# Mutating a nanobody against an OmpH family protein

The target is an OmpH family outer membrane protein from Hymenobacteraceae.

Target sequence: MLLLSLFLVSNLSQAQTPITQVHKAADKLTREMVSVLQLNEADAVQLYKYNRERFTKLATLQQQAAQLTQRQEDLKRSQLEQEYHERIFRILNAQQYVQYKRFKESRREFTQPTQVMASLGR

Starting nanobody, numbered sequentially rather than by an antibody scheme: QVQLVESGGGLVQAGGTLKLSCAASGSISSFDTMAWYRQAPGKQRELVASIILGRLRLYADSVKGRFTISKDNAENTLYLRMNSLKPEDTAVYYCKALRIPGDDYYNYWGQGTQVTVSS

Computed backbone of the complex, before any changes:
């Protein structure tokens, strides 16, 4: 006796993470980084822009992921992370950069970005 | 030329509340940051609170939960509401604005307003 399970496949668009939730998460990270790295106001302006850009690009990549192979998704993520880290490197002095490397190793926003972005949709 | 003028300082007992105002002679929406700094006698000027790009509010650890920075673009005024004041908050409080056109940046400072918190 063969049991067939029918799963309804919805053609409805998946709910996108609202941009306000993306920006809110980026801003939380920015506050923490400004404190840890002891950034001045001008550098804080740059970091604010970079974090919102990074989180927005990660959210866009998450939305596109069903249309990509794993290799394509990994390449796109690697490219956007490299661009972000190069921008951060340019604004930090040597001591701040050491603190930045330690900070990212402890933060899910850097070690598990895909999981963090998935959690914002809830 | 942008001018910043602080007001609302004064003498208050510990635990009290003050609201500082900073009136700008031009549109405050044109600044990349607006902030409050303070300088106690014999100390360096320190950041108290800032608004980055009209969105992100930052606070010194010593004032988190007690002070609130805000602005009113229509009135061209920056505010600092100070609750639960302590003697350690005694300082001259300065309004600051920052513009970053291209690769240059310009700082604008007010004259300061004295806040004195008595025990």
């Amino acid at each position: 006796m063969l049991l067939l399970s029918l799963f309804l496949v919805s053609n409805l668009s998946q709910a996108q993470t609202p941009i306000t939730q993306v920006h809110k998460a980026a801003d939380k990270l920015t506050r923490e980084m400004v404190s840890v790295l002891q950034l001045n106001e001008a550098d804080a302006v740059q970091l604010y822009k970079y974090n919102r850009e990074r989180f927005t690009k990660l959210a866009t990549l998450q939305q596109q992921a069903a249309q990509l192979t794993q290799r394509q998704e990994d390449l796109k993520r690697s490219q956007l992370e490299q661009e972000y880290h190069e921008r951060i490197f340019r604004i930090l002095n040597a001591q701040q950069y050491v603190q930045y490397k330690r900070f990212k190793e402890s933060r899910r926003e850097f070690t598990q970005p895909t999981q963090v972005m998935a959690s914002l949709g809830r | 030329q942008v001018q910043l003028v602080e007001s609302g300082g004064g003498l208050v007992q510990a635990g009290g509340t003050l609201k500082l105002s900073c009136a700008a002679s031009g549109s405050i929406s044109s600044f990349d940051t607006m902030a409050w700094y303070r300088q106690a006698p014999g100390k360096q000027r320190e950041l108290v609170a800032s608004i980055i790009l009209g969105r992100l509010r930052l606070y010194a650890d010593s004032v988190k939960g007690r002070f609130t920075i805000s602005k009113d673009n229509a009135e061209n005024t920056l505010y600092l509401r100070m609750n639960s004041l302590k003697p350690e908050d005694t300082a001259v409080y300065y309004c600051k604005a920052l513009r970053i056109p291209g690769d240059d940046y310009y700082n604008y400072w007010g004259q300061g307003t004295q806040v004195t918190v008595s025990s």

All structures and binding effects described here are computed, not measured.

## Round 1: I100V

Is I100V a gain or a loss for binding?

Prediction: Seemingly a loss. In the starting design, CDR3 residue I100 rests against target A42 and V45. With valine, one carbon shorter, no reliable binding arrangement emerges, so reach may matter here. The starting design remains the parent.

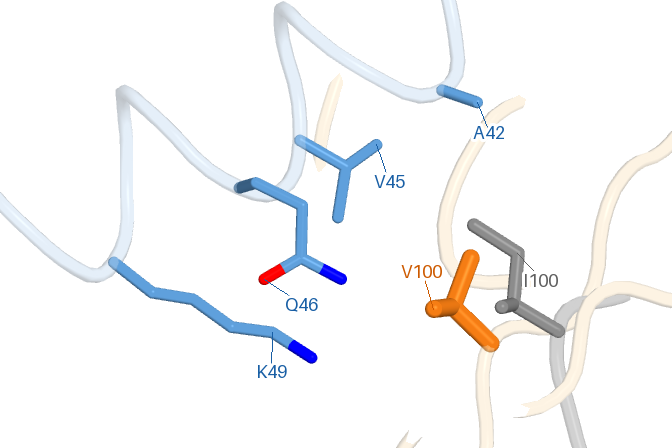
I100V near target A42, V45, Q46 and K49, with the old side chain gray, the new one orange and target residues blue. Only one of the repeated predictions is pictured each time, with dashes for its possible hydrogen bonds; only those that persist from model to model count as bonds in the text.

## Round 2: I52L

Is binding lost with I52L?

Prediction: Yes, binding is expected to decline. I52 in CDR2 lies against target A44, V45 and Y48. Leucine is similarly hydrophobic but branches differently, and this variant cannot be placed with confidence. The parent stays.

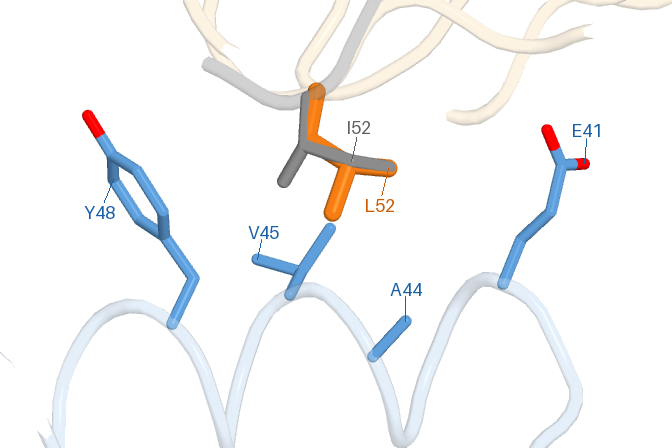
I52L beside target E41, A44, V45 and Y48.

## Round 3: T33S

What would you expect T33S to do to binding strength?

Prediction: Probably strengthen it. In CDR1, serine keeps threonine's hydrogen bond to target E41 and also nestles against that residue, perhaps because dropping a methyl group allows a closer fit. Binder L58 gains contact with target V34. Meanwhile, binder S50 loses its hydrogen bond to target E41, and binder I52 and L53 lose touch with target A44 and V45, respectively. T33S is carried forward.

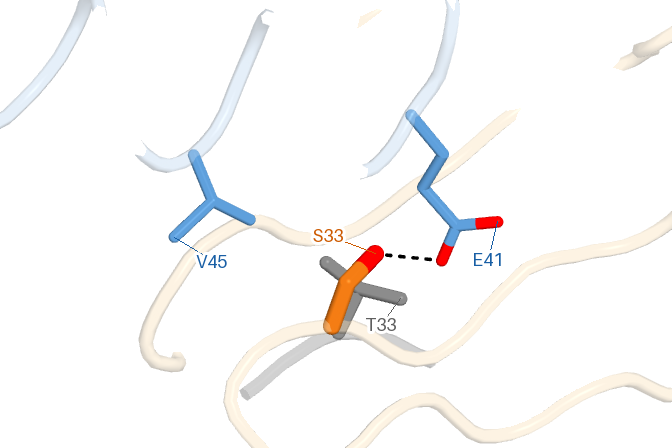
T33S with target E41 and V45.

## Round 4: I100V

With S33 in place, is I100V a favourable change for binding?

Prediction: No, it appears unfavourable. The parent's I100 contacts target V45, and shortening it again leaves the complex uncertain. Isoleucine stays.

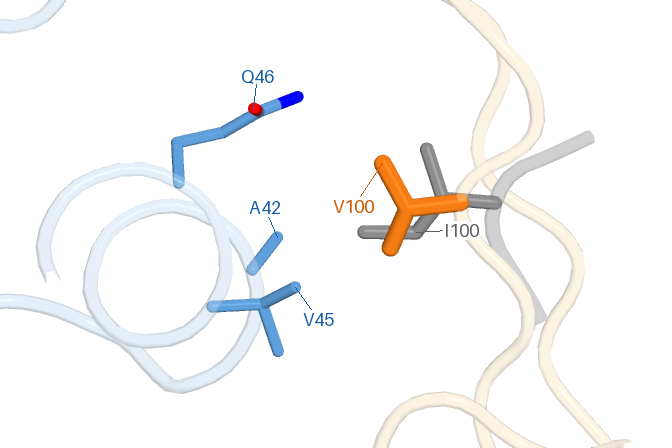
I100V near target A42, V45 and Q46.

## Round 5: I52Y

In your view, is I52Y a gain or a loss for binding?

Prediction: Seemingly a large loss. Binder I52 meets target V45 and Y48, whereas the tyrosine variant has no dependable placement. Its large ring and polar hydroxyl may fit this hydrophobic patch poorly. The parent is unchanged.

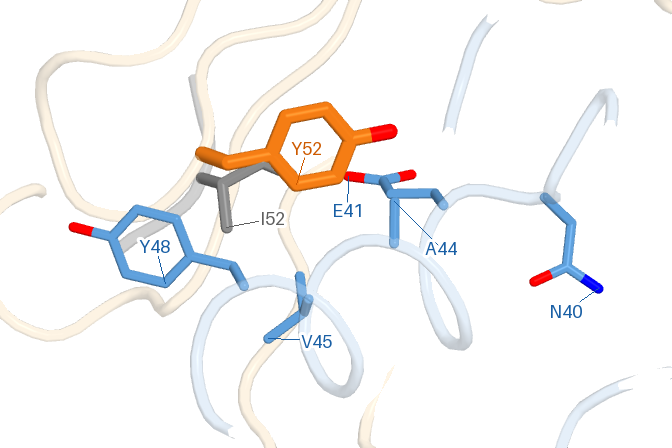
I52Y among target N40, E41, A44, V45 and Y48.

## Round 6: L53G

Is binding lost with L53G?

Prediction: No, a large gain is expected. L53 in CDR2 leans on target Y48 and K49, while glycine only grazes Y48. Neighbouring binder I52, however, regains contact with target A44. Removing the side chain may relieve crowding, or glycine may permit a more suitable loop shape. The parent becomes T33S+L53G.

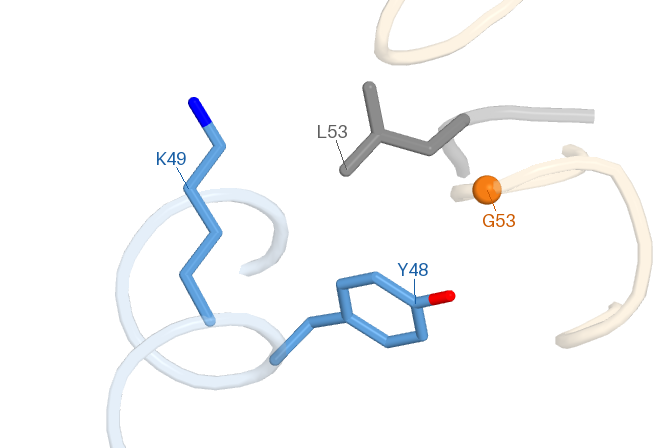
L53G beside target Y48 and K49.

## Round 7: G53I

What, if anything, should G53I do to binding strength?

Prediction: Probably weaken it greatly. Isoleucine turns the binder's faint touch on target Y48 into fuller contact. Yet both leucine and isoleucine fare much worse than glycine, suggesting that room or backbone freedom matters more here than direct contact. G53 stays.

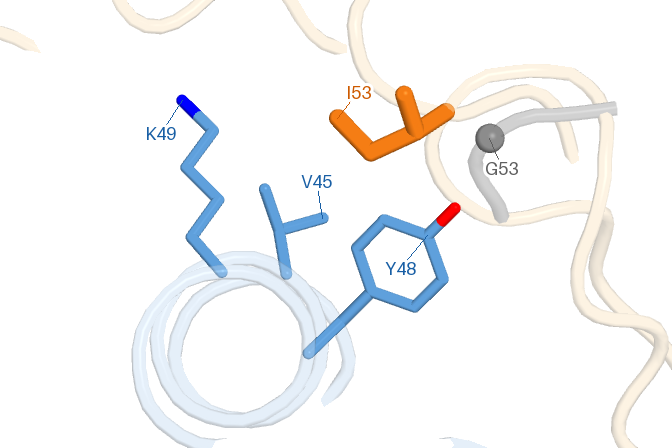
G53I near target V45, Y48 and K49.

## Round 8: R57P

Is R57P a favourable change for binding the target?

Prediction: Apparently neutral, neither favourable nor harmful. Arginine and proline at this CDR2 position both merely brush target R31, so the side chain probably contributes little. The parent keeps R57.

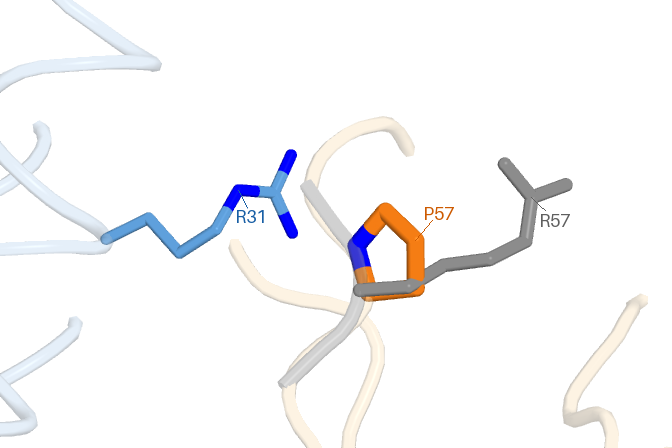
R57P next to target R31.

## Round 9: L56K

Is the L56K variant a gain or a loss for binding?

Prediction: Seemingly a large loss. L56 in CDR2 sits against target T30, R31 and Y48. Lysine yields no trustworthy complex, plausibly because it replaces a hydrophobic contact with a positive charge near target R31. L56 stays.

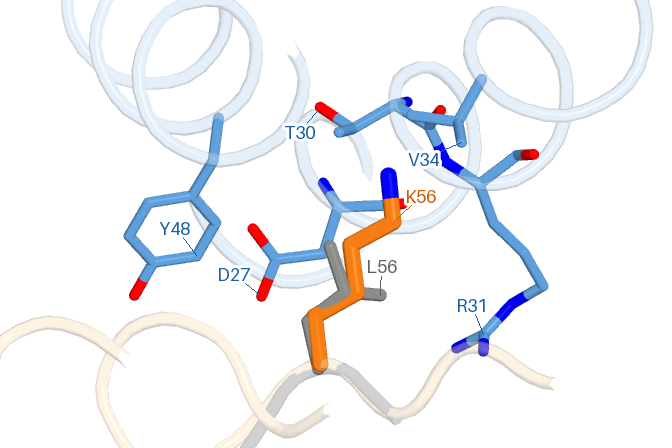
L56K laid onto the parent's pose, with target D27, T30, R31, V34 and Y48.

## Round 10: L56R

Is binding lost with L56R?

Prediction: Yes, it is expected to decline sharply. Where leucine meets target T30, R31 and Y48, arginine leaves the binder without a convincing placement. As with lysine, a long, positively charged side chain seems ill suited to the site. The parent stands.

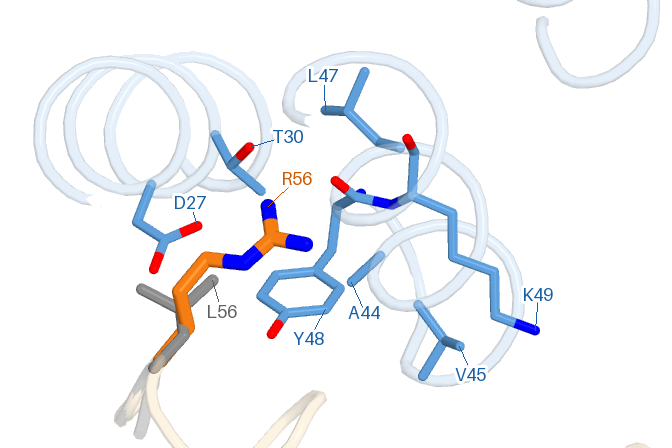
L56R laid onto the parent's pose, with target residues including D27, T30, V45 and Y48.

## Round 11: D32N

What would you expect D32N to do to binding strength?

Prediction: Probably little or nothing. D32 in CDR1 touches target V45 and forms a salt bridge with target K49. Asparagine, similar in shape but uncharged, keeps only the V45 contact, which suggests that the bridge is dispensable. The parent retains D32.

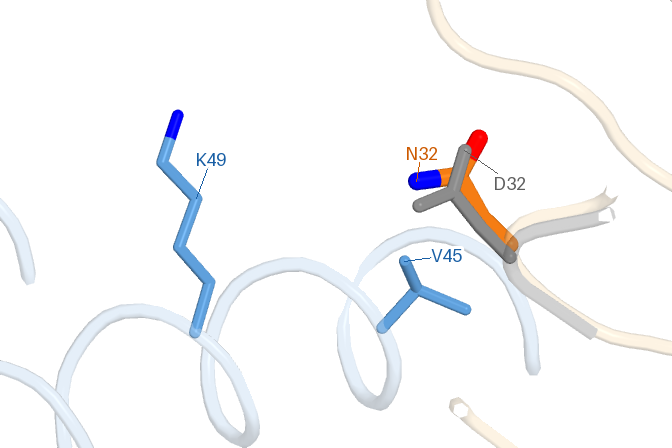
D32N with target V45 and K49.

## Round 12: L98I

Would you call L98I a favourable change for binding?

Prediction: No, it looks strongly unfavourable. L98 in CDR3 lies against target E41 and A42, but isoleucine reaches only E41. Branching closer to the backbone may keep it from covering this part of the helix. Leucine stays.

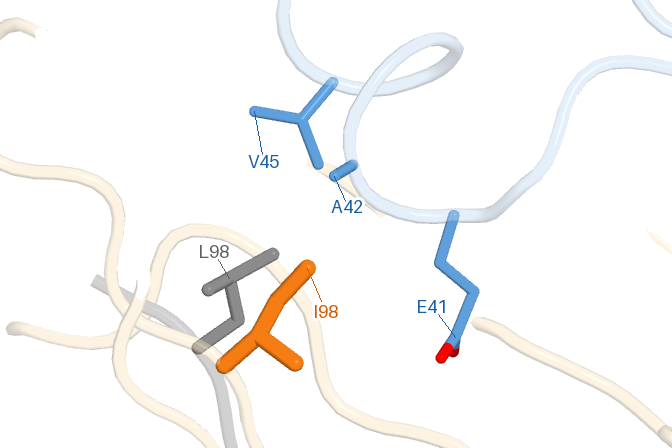
L98I beside target E41, A42 and V45.

## Round 13: I100W

Is I100W a gain or a loss for binding?

Prediction: Seemingly a loss. Tryptophan preserves the backbone hydrogen bond to target K49 but trades contact with target V45 for A42 and Q46. Binder K96 gains contact with target E41, while binder L98 loses both E41 and A42. The bulky ring may displace a useful neighbour. The mutation is not kept.

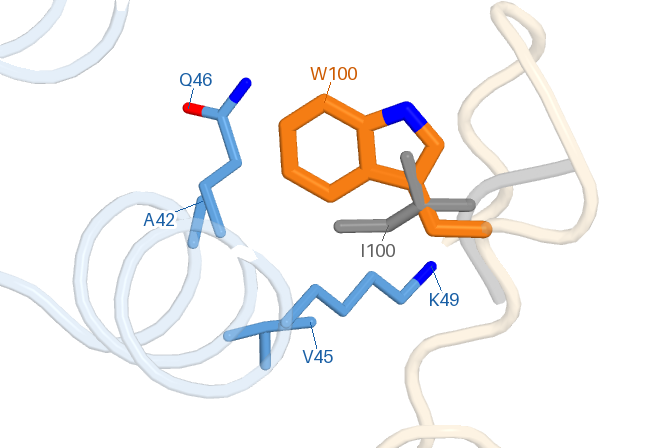
I100W among target A42, V45, Q46 and K49.

## Round 14: D32T

Is binding lost with D32T?

Prediction: Yes, a steep decline is expected. Threonine still touches target V45 but lacks the salt bridge to K49, and binder L98 comes away from target E41 and A42. Since asparagine gives up the same bridge without evident cost, the likelier cause is threonine's branched shape disturbing the fit, including that of L98. D32 stays.

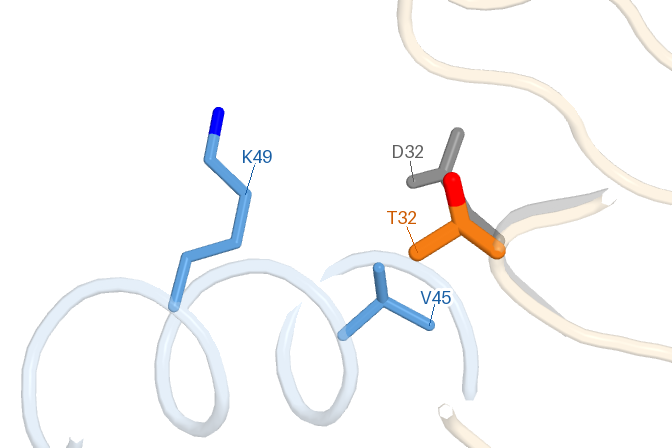
D32T with target V45 and K49.

## Round 15: S33F

What, if anything, should S33F do to binding strength?

Prediction: Probably weaken it greatly. Phenylalanine presses against target E41 and V45 but cannot supply serine's hydrogen bond to E41. Target A42 also gains contact with binder I100 and loses it with L98. A small hydroxyl side chain seems to suit the charged glutamate better than a nonpolar ring does. S33 stays.

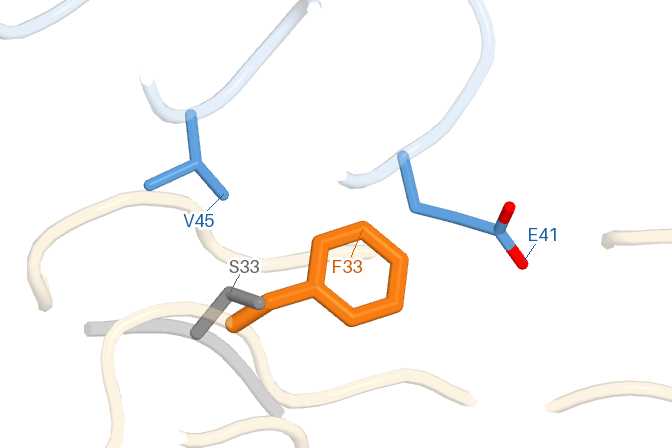
S33F beside target E41 and V45.

## Round 16: I52L

On the T33S+L53G parent, is I52L a favourable change for binding?

Prediction: Yes, it appears favourable. Both side chains meet target A44, V45 and Y48, so the contacts do not explain the gain. The same mutation is predicted to harm the starting design. T33S, L53G or both may change how leucine fits, but their roles are not separated here. I52L joins the parent.

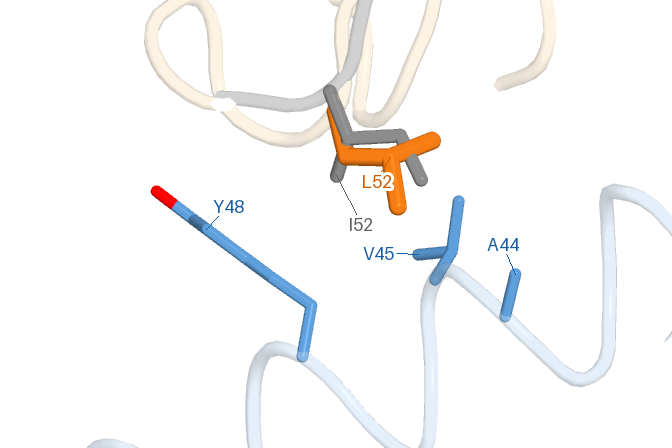
I52L against target A44, V45 and Y48.

## Round 17: L56P

In your view, is L56P a gain or a loss for binding?

Prediction: Seemingly a large loss. Proline keeps leucine's contact with target Y48 but exchanges T30 for D27, and binder R57 loses its backbone hydrogen bond to target R31. The rigid ring may distort this stretch of CDR2. L56 stays.

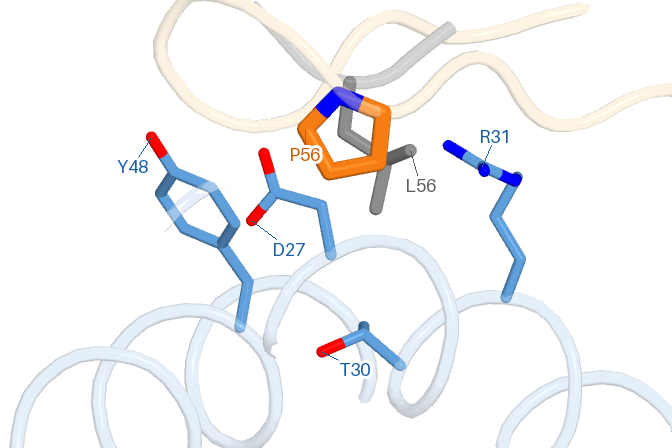
L56P near target D27, T30, R31 and Y48.

## What this target wants from a binder

The best design is T33S+I52L+L53G. It is predicted to bind far better than the start, with moderate confidence in the modelled interface.

Final sequence: QVQLVESGGGLVQAGGTLKLSCAASGSISSFDSMAWYRQAPGKQRELVASILGGRLRLYADSVKGRFTISKDNAENTLYLRMNSLKPEDTAVYYCKALRIPGDDYYNYWGQGTQVTVSS

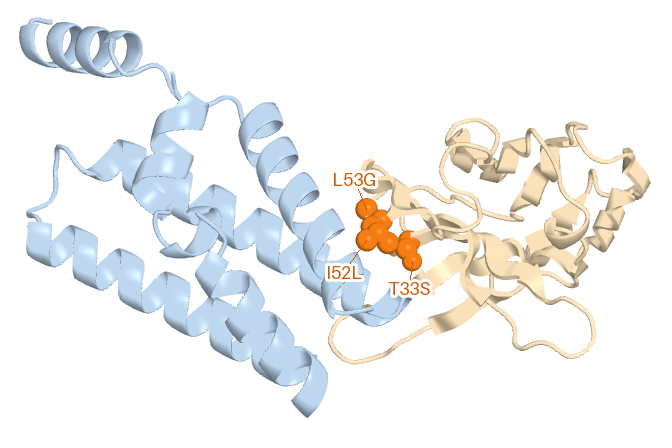
The final complex, with the target pale blue, the binder pale orange and side chains that differ from the start as orange spheres.

The predictions favour polar partners around target E41: hydrogen bonds from binder S33 and framework Y37, and a salt bridge from K96. Of these, only position 33 is varied, and small serine does best.

Along the target's helices, they favour hydrophobic side chains of particular shapes. Binder L52 covers target A44, V45 and Y48, binder L56 meets T30 and Y48, binder L98 meets E41 and A42, and binder I100 reaches V45. Binder L58, against target R31 and V34, and binder Y105, against target A42, add contacts that no mutation tests. Glycine is preferred at binder position 53, and leucine's advantage at 52 appears only in the design carrying S33 and G53. The charges of binder D32 and R57 seem dispensable.

In the binder, the predictions argue against bulky residues at 33 and 53, tyrosine at 52, positive charge or proline at 56, threonine at 32, isoleucine at 98, and valine or tryptophan at 100.